# Designing a minibinder for an ArsR-type helix-turn-helix protein

The target is an HTH ArsR-type domain-containing protein from Actinomycetes.

Target sequence: MTLTRAERIELLQAVADPVRWAVLEELADTTKCVCDIRKRVPVPANLLSYHLKVLRDTGLVTATRRGRWIDYALADDARRLMHAALPGGPAEGPA

Starting binder: SNPNIVPGIINGDPVAVVDMKKGELYVDKELYKELSEEEKEELKRQVKEQSGFSSETIDKMFKDAKPIESIDDDILEYAQIKYSMLKEQQ

In silico complex, binder last:
């Protein structure tokens, strides 16, 4: 997957928000429901929902249904995407 | 600050989500079947208090309830976040 300059900037903008940064930290090594995320990121519902949507839409976070619950996790390639987005960072490979 | 999405809570569990814009109720069908009539009436009271809908409208919404699996992910996520905020206030 090849990232354009615009896509790299969009990824960095997604990460560079204090709330989104905190959410990414909570998901760094484990899947969490929204209740567990909110223990460390206690913001109003509409604000957290907005930030989770930004993270999903940029491909950094996945949401998976488990009955009436939603579990959040870092996308499998989230770390690679963030590294590839950095100025002068590693170019994406053929695979 | 009144989003159109409201969780319904029984015994501390989010058993339902109301989309007030569409006038639709989504329920976890297995949990809803297990609710007593008193618990179902409590759920209706929560919806009425938060929505301002008439009792007739609320009765129709419950009669026409949809499975929670059919709700959009964005809407369910918002409801889950709002549920967690309300739970922390208690």
């Amino acid at each position: 997957m090849t990232l354009t300059r615009a896509e790299r900037i969009e990824l960095l903008q997604a990460v560079a928000d204090p709330v989104r940064w905190a959410v990414l930290e909570e998901l760094a090594d484990t899947t969490k429901c929204v209740c567990d995320i909110r223990k460390r990121v206690p913001v109003p519902a509409n604000l957290l929902s907005y930030h989770l949507k930004v993270l999903r839409d940029t491909g950094l976070v996945t949401a998976t249904r488990r009955g009436r619950w939603i579990d959040y996790a870092l996308a499998d390639d989230a770390r690679r995407l963030m590294h590839a987005a950095l100025p002068g960072g590693p170019a994406e490979g053929p695979a | 600050s009144n989003p159109n999405i409201v969780p319904g809570i029984i015994n501390g569990d989010p058993v339902a989500v109301v989309d007030m814009k569409k006038g639709e109720l989504y329920v976890d069908k297995e949990l809803y079947k297990e609710l007593s009539e008193e618990e179902k009436e409590e759920l209706k009271r929560q919806v009425k208090e938060q929505s301002g809908f008439s009792s007739e409208t609320i009765d129709k919404m419950f009669k026409d309830a949809k499975p929670i699996e059919s709700i959009d992910d964005d809407i369910l996520e918002y409801a889950q976040i709002k549920y967690s905020m309300l739970k922390e206030q208690q």

All structures and outcomes here are computed predictions, and no binding has been measured.

## Trial 1: S84→A

Would S84→A, in the binder's fourth helix, disrupt binding to the target? No, it is predicted to enhance binding.

Serine rests against target C35 and hydrogen-bonds to target R38. Alanine keeps only the C35 contact, while binder E77 gains a hydrogen bond to target S49. A small, nonpolar residue that favors helices may be worth more here than the lost bond. This variant becomes the incumbent, the best design so far and the basis for the next change.

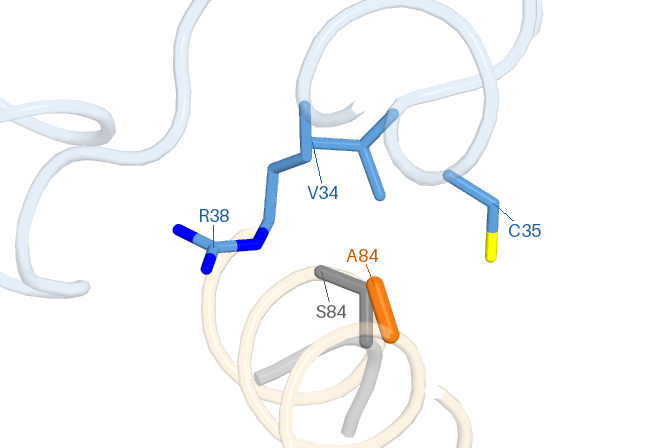
S84→A near target V34, C35 and R38, with the old side chain gray, the new one orange and target residues blue. The close-ups each come from a single predicted structure, whose polar contacts are dashed; the discussion ignores those that don't recur across predictions.

## Trial 2: I71→F

How does I71→F change affinity for the target? The prediction is a steep fall.

Binder I71 lies in a loop and hydrogen-bonds through its backbone to target R65. With phenylalanine, the complex cannot be modelled reliably. The ring may be too bulky for the loop to hold its shape, and isoleucine stays.

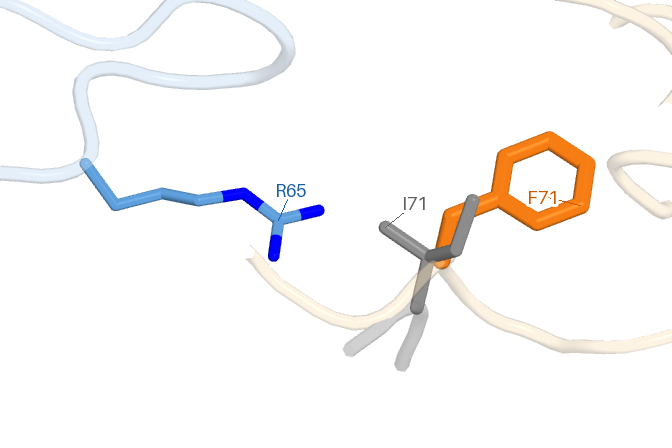
I71→F beside target R65.

## Trial 3: L31→V

Does the L31→V variant weaken or strengthen the binder's association with the target? It is predicted to do neither.

From the binder's first helix, leucine leans on target R68, which the shorter valine hardly reaches. That contact appears to contribute little. The incumbent keeps leucine.

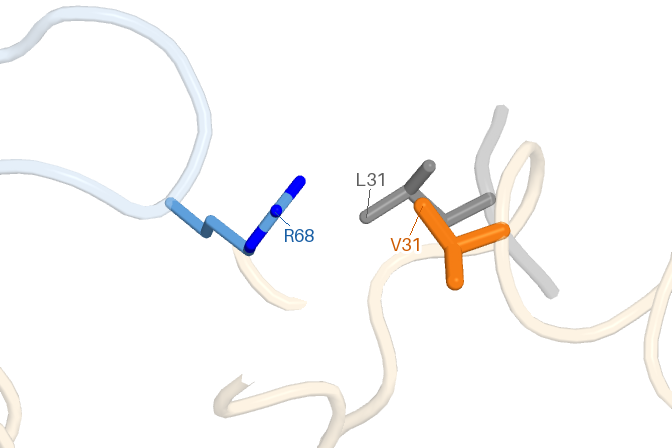
L31→V beside target R68.

## Trial 4: D72→E

Does the D72→E variant bind the target less well than the incumbent? No, it is expected to bind about as well.

Either acid at this binder loop position only grazes target R65, so the extra length brings no new interaction. Aspartate remains.

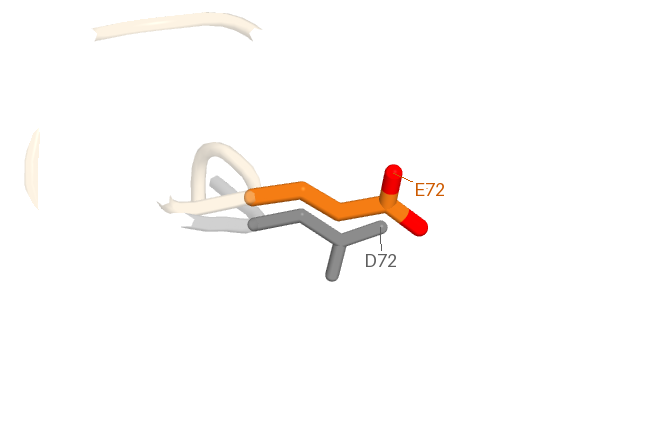
D72→E, with no target residue near enough to show.

## Trial 5: Y78→N

Would Y78→N disrupt binding to the target? Yes, predicted binding weakens.

The tyrosine, on the binder's fourth helix, lies against target A45 and N46, whereas asparagine makes no lasting contact. Binder E77 also loses its hold on target S49 and L52, and binder I81 on target L48. New contacts from binder E88 to target R38 and A45 do not compensate. The ring probably helps seat the whole helix, and it stays.

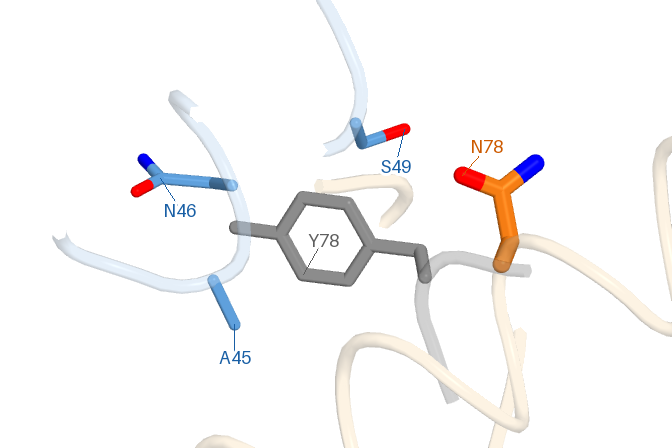
Y78→N near target A45, N46 and S49.

## Trial 6: L76→Q

How does L76→Q change affinity for the target? It probably lowers it sharply, according to the prediction.

Leucine, early in the binder's fourth helix, nestles among target R65, R68 and I70. Glutamine yields no trustworthy arrangement of the complex. A polar amide likely suits neither the isoleucine nor the hydrocarbon stems of the arginines. Leucine is retained.

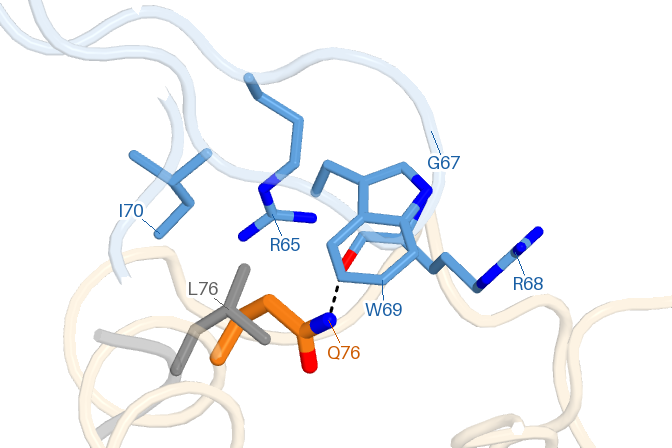
L76→Q among target R65, G67, R68, W69 and I70.

## Trial 7: I71→W

Does the I71→W variant weaken or strengthen the association? It greatly weakens the predicted association.

As with phenylalanine, the binder's placement becomes uncertain, so the loop's backbone bond to target R65 cannot be traced. Two aromatic substitutions now suggest limited room here. The incumbent stands.

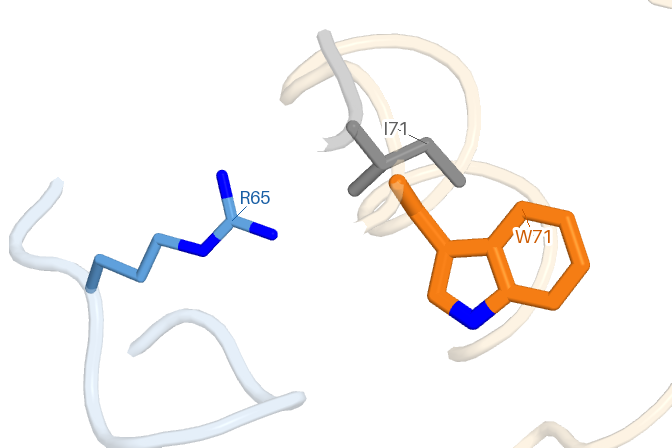
I71→W beside target R65.

## Trial 8: Q80→N

Does the Q80→N variant bind less well than the incumbent? No, it is predicted to bind better.

In the binder's fourth helix, glutamine touches target W69 and hydrogen-bonds to the backbone of target R68. Asparagine does both and adds a bond to the backbone of target I70, while binder E69 gains a backbone bond to target R65. The shorter side chain seems to position its amide better against the target's main chain. The incumbent now carries A84 and N80.

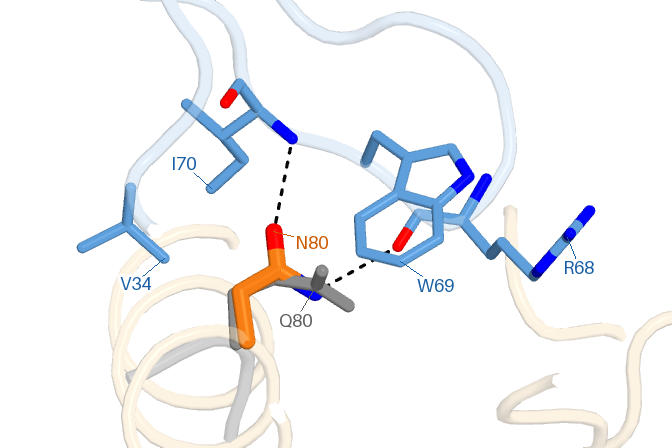
Q80→N near target V34, R68, W69 and I70.

## Trial 9: I68→R

Would I68→R disrupt binding to the target? Yes, severely in the prediction.

This binder loop isoleucine sits against target R68 and makes a backbone hydrogen bond to target R65. Arginine loses that bond and brings a positive charge close to target R68. Binder P14 trades its backbone bond to target R68 for simple packing, and binder D13 gains a salt bridge to the same residue. Repulsion and the lost bonds plausibly outweigh the gains, so isoleucine stays.

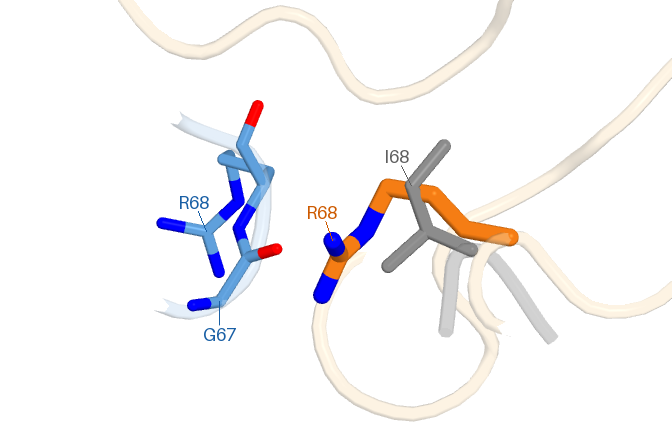
I68→R near target G67 and R68.

## Trial 10: L76→Y

How does L76→Y change affinity for the target? It is expected to lower it greatly.

Leucine's fit against target R65, R68 and I70 gives way to a complex with no dependable structure. Since glutamine also fares poorly, this site probably needs both moderate size and nonpolar character. The change is dropped.

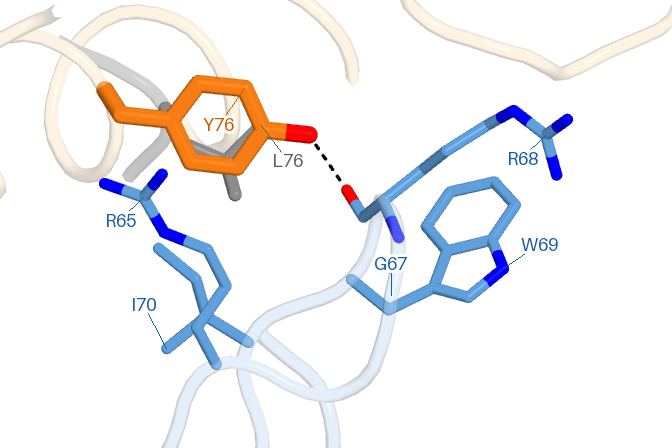
L76→Y among target R65, G67, R68, W69 and I70.

## Trial 11: P14→L

Does the P14→L variant weaken or strengthen the association? It strengthens the modelled association.

In the binder's second strand, both residues make a backbone hydrogen bond to target R68 and touch target W69, so the contacts do not explain the gain. Proline's constrained backbone may simply suit a strand less well. L14 joins A84 and N80 in the incumbent.

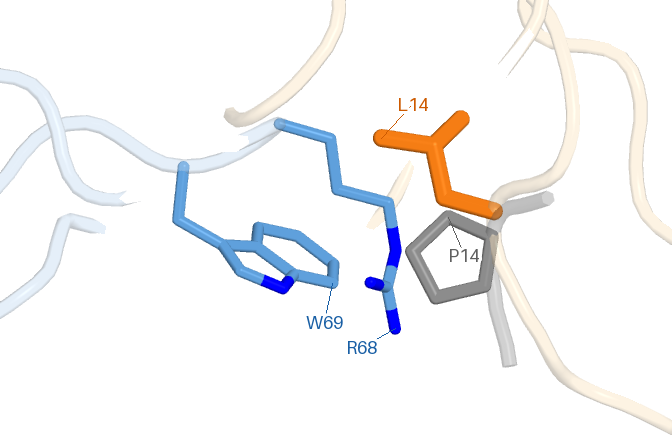
P14→L near target R68 and W69.

## Trial 12: V47→L

Does the V47→L variant bind less well than the incumbent? No, its predicted binding is much the same.

Neither residue, in the binder's second helix, makes sustained contact with the target. Binder Y78 loses a hydrogen bond to target N46 at no evident cost. Valine is kept.

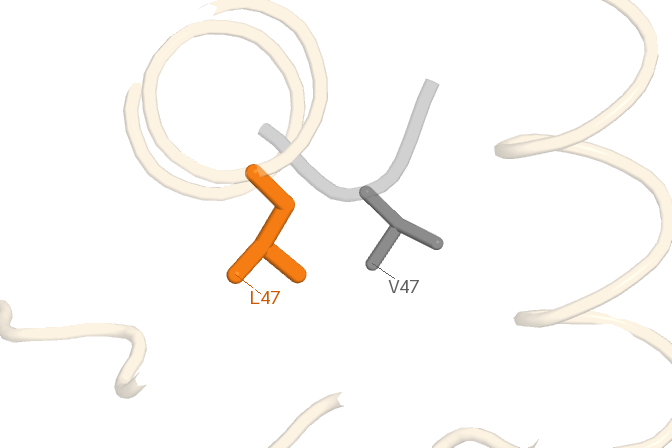
V47→L, with no target residue near enough to show.

## Trial 13: L76→Y

Would L76→Y disrupt binding now that the binder carries L14? Yes, predicted binding suffers badly.

This time tyrosine keeps leucine's contacts with target R65, R68 and I70 and adds a hydrogen bond to the backbone of target R68. Other contacts appear too, including a salt bridge from binder D74 to target K53. However, binder L14 loses its grip on target R68 and W69, and binder D28 no longer rests against target R68. The ring appears to fit only by displacing other parts of the binder. Leucine stays.

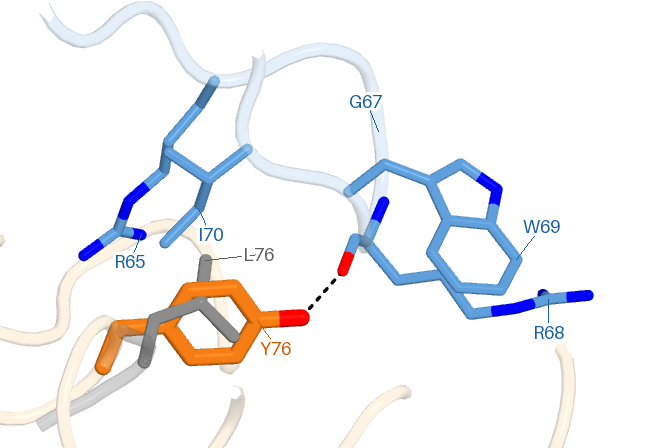
L76→Y among target R65, G67, R68, W69 and I70.

## Trial 14: I71→L

How does I71→L change affinity for the target? It probably leaves the computed affinity unchanged.

Leucine preserves the binder loop's backbone bond to target R65. An aliphatic residue of equal size is thus tolerated where aromatic rings are not, which supports the idea of limited room. The incumbent keeps isoleucine.

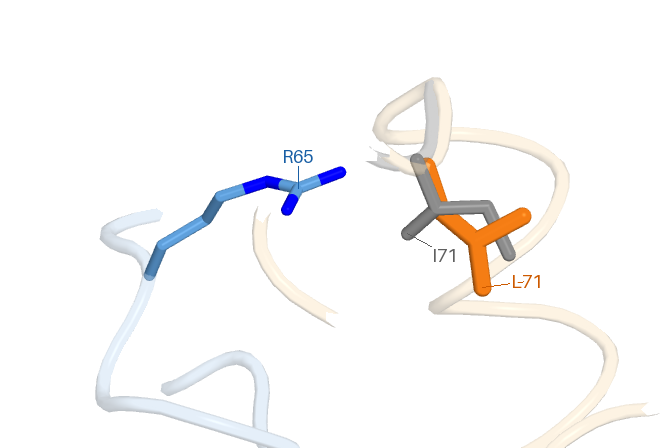
I71→L beside target R65.

## Trial 15: K87→M

Does the K87→M variant weaken or strengthen the association? Neither, as modelled.

Near the end of the binder's fourth helix, neither lysine nor methionine engages the target consistently, so the charge seems to matter little. Lysine remains.

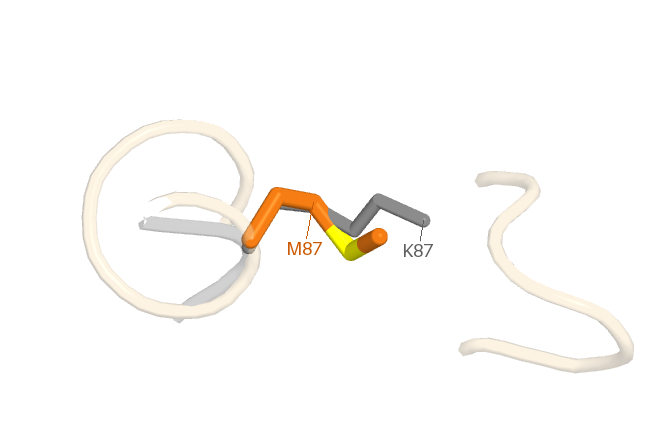
K87→M, with no target residue near enough to show.

## Trial 16: L14→M

Does the L14→M variant bind less well than the incumbent? No, it is predicted to bind equally well.

Methionine keeps the binder strand's backbone bond to target R68 and its contact with target W69. It also packs against target R68, without clear benefit. Either nonpolar side chain seems to serve, and leucine stays.

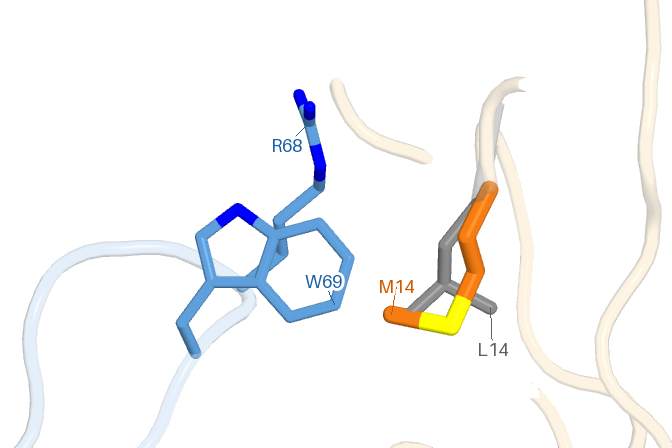
L14→M near target R68 and W69.

## The resulting design

The best design combines S84→A, Q80→N and P14→L. It is predicted to bind far better than the starting binder, with a confidently modelled interface.

Final binder: SNPNIVPGIINGDLVAVVDMKKGELYVDKELYKELSEEEKEELKRQVKEQSGFSSETIDKMFKDAKPIESIDDDILEYANIKYAMLKEQQ

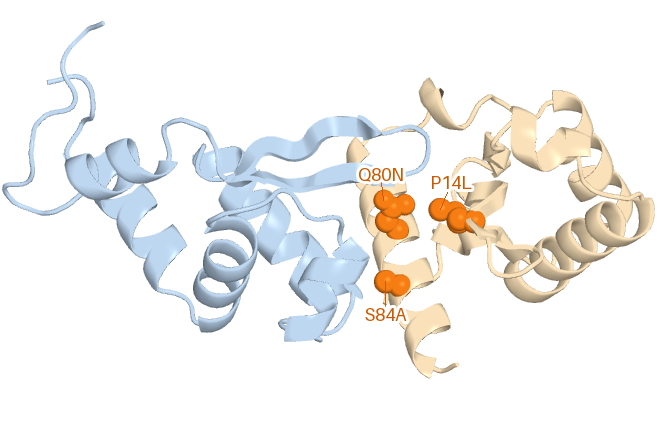
The final complex, with the target pale blue, the binder pale orange and side chains that differ from the start as orange spheres.

## What this target wants

Along target R65 to I70, the predictions favor backbone hydrogen bonds and closely fitted side chains. That means leucine or methionine at binder position 14, isoleucine at 68, isoleucine or leucine at 71, leucine at 76 and the short amide of asparagine at 80. Binder acids D13, D28 and D73, all left unvaried, pair with the two target arginines here.

Against the target's helices, the predictions favor tyrosine at binder position 78 and alanine at 84. Binder I81 and M85 add nonpolar packing, while binder E77 and E88 form salt bridges with target R56 and R38, respectively, though no trial varies these four. The changes tried at binder positions 31, 47, 72 and 87 make little difference.

The predictions argue against aromatic rings at binder position 71, polar or bulky residues at 76, a small polar residue at 78, and a positive charge at 68, next to target R68.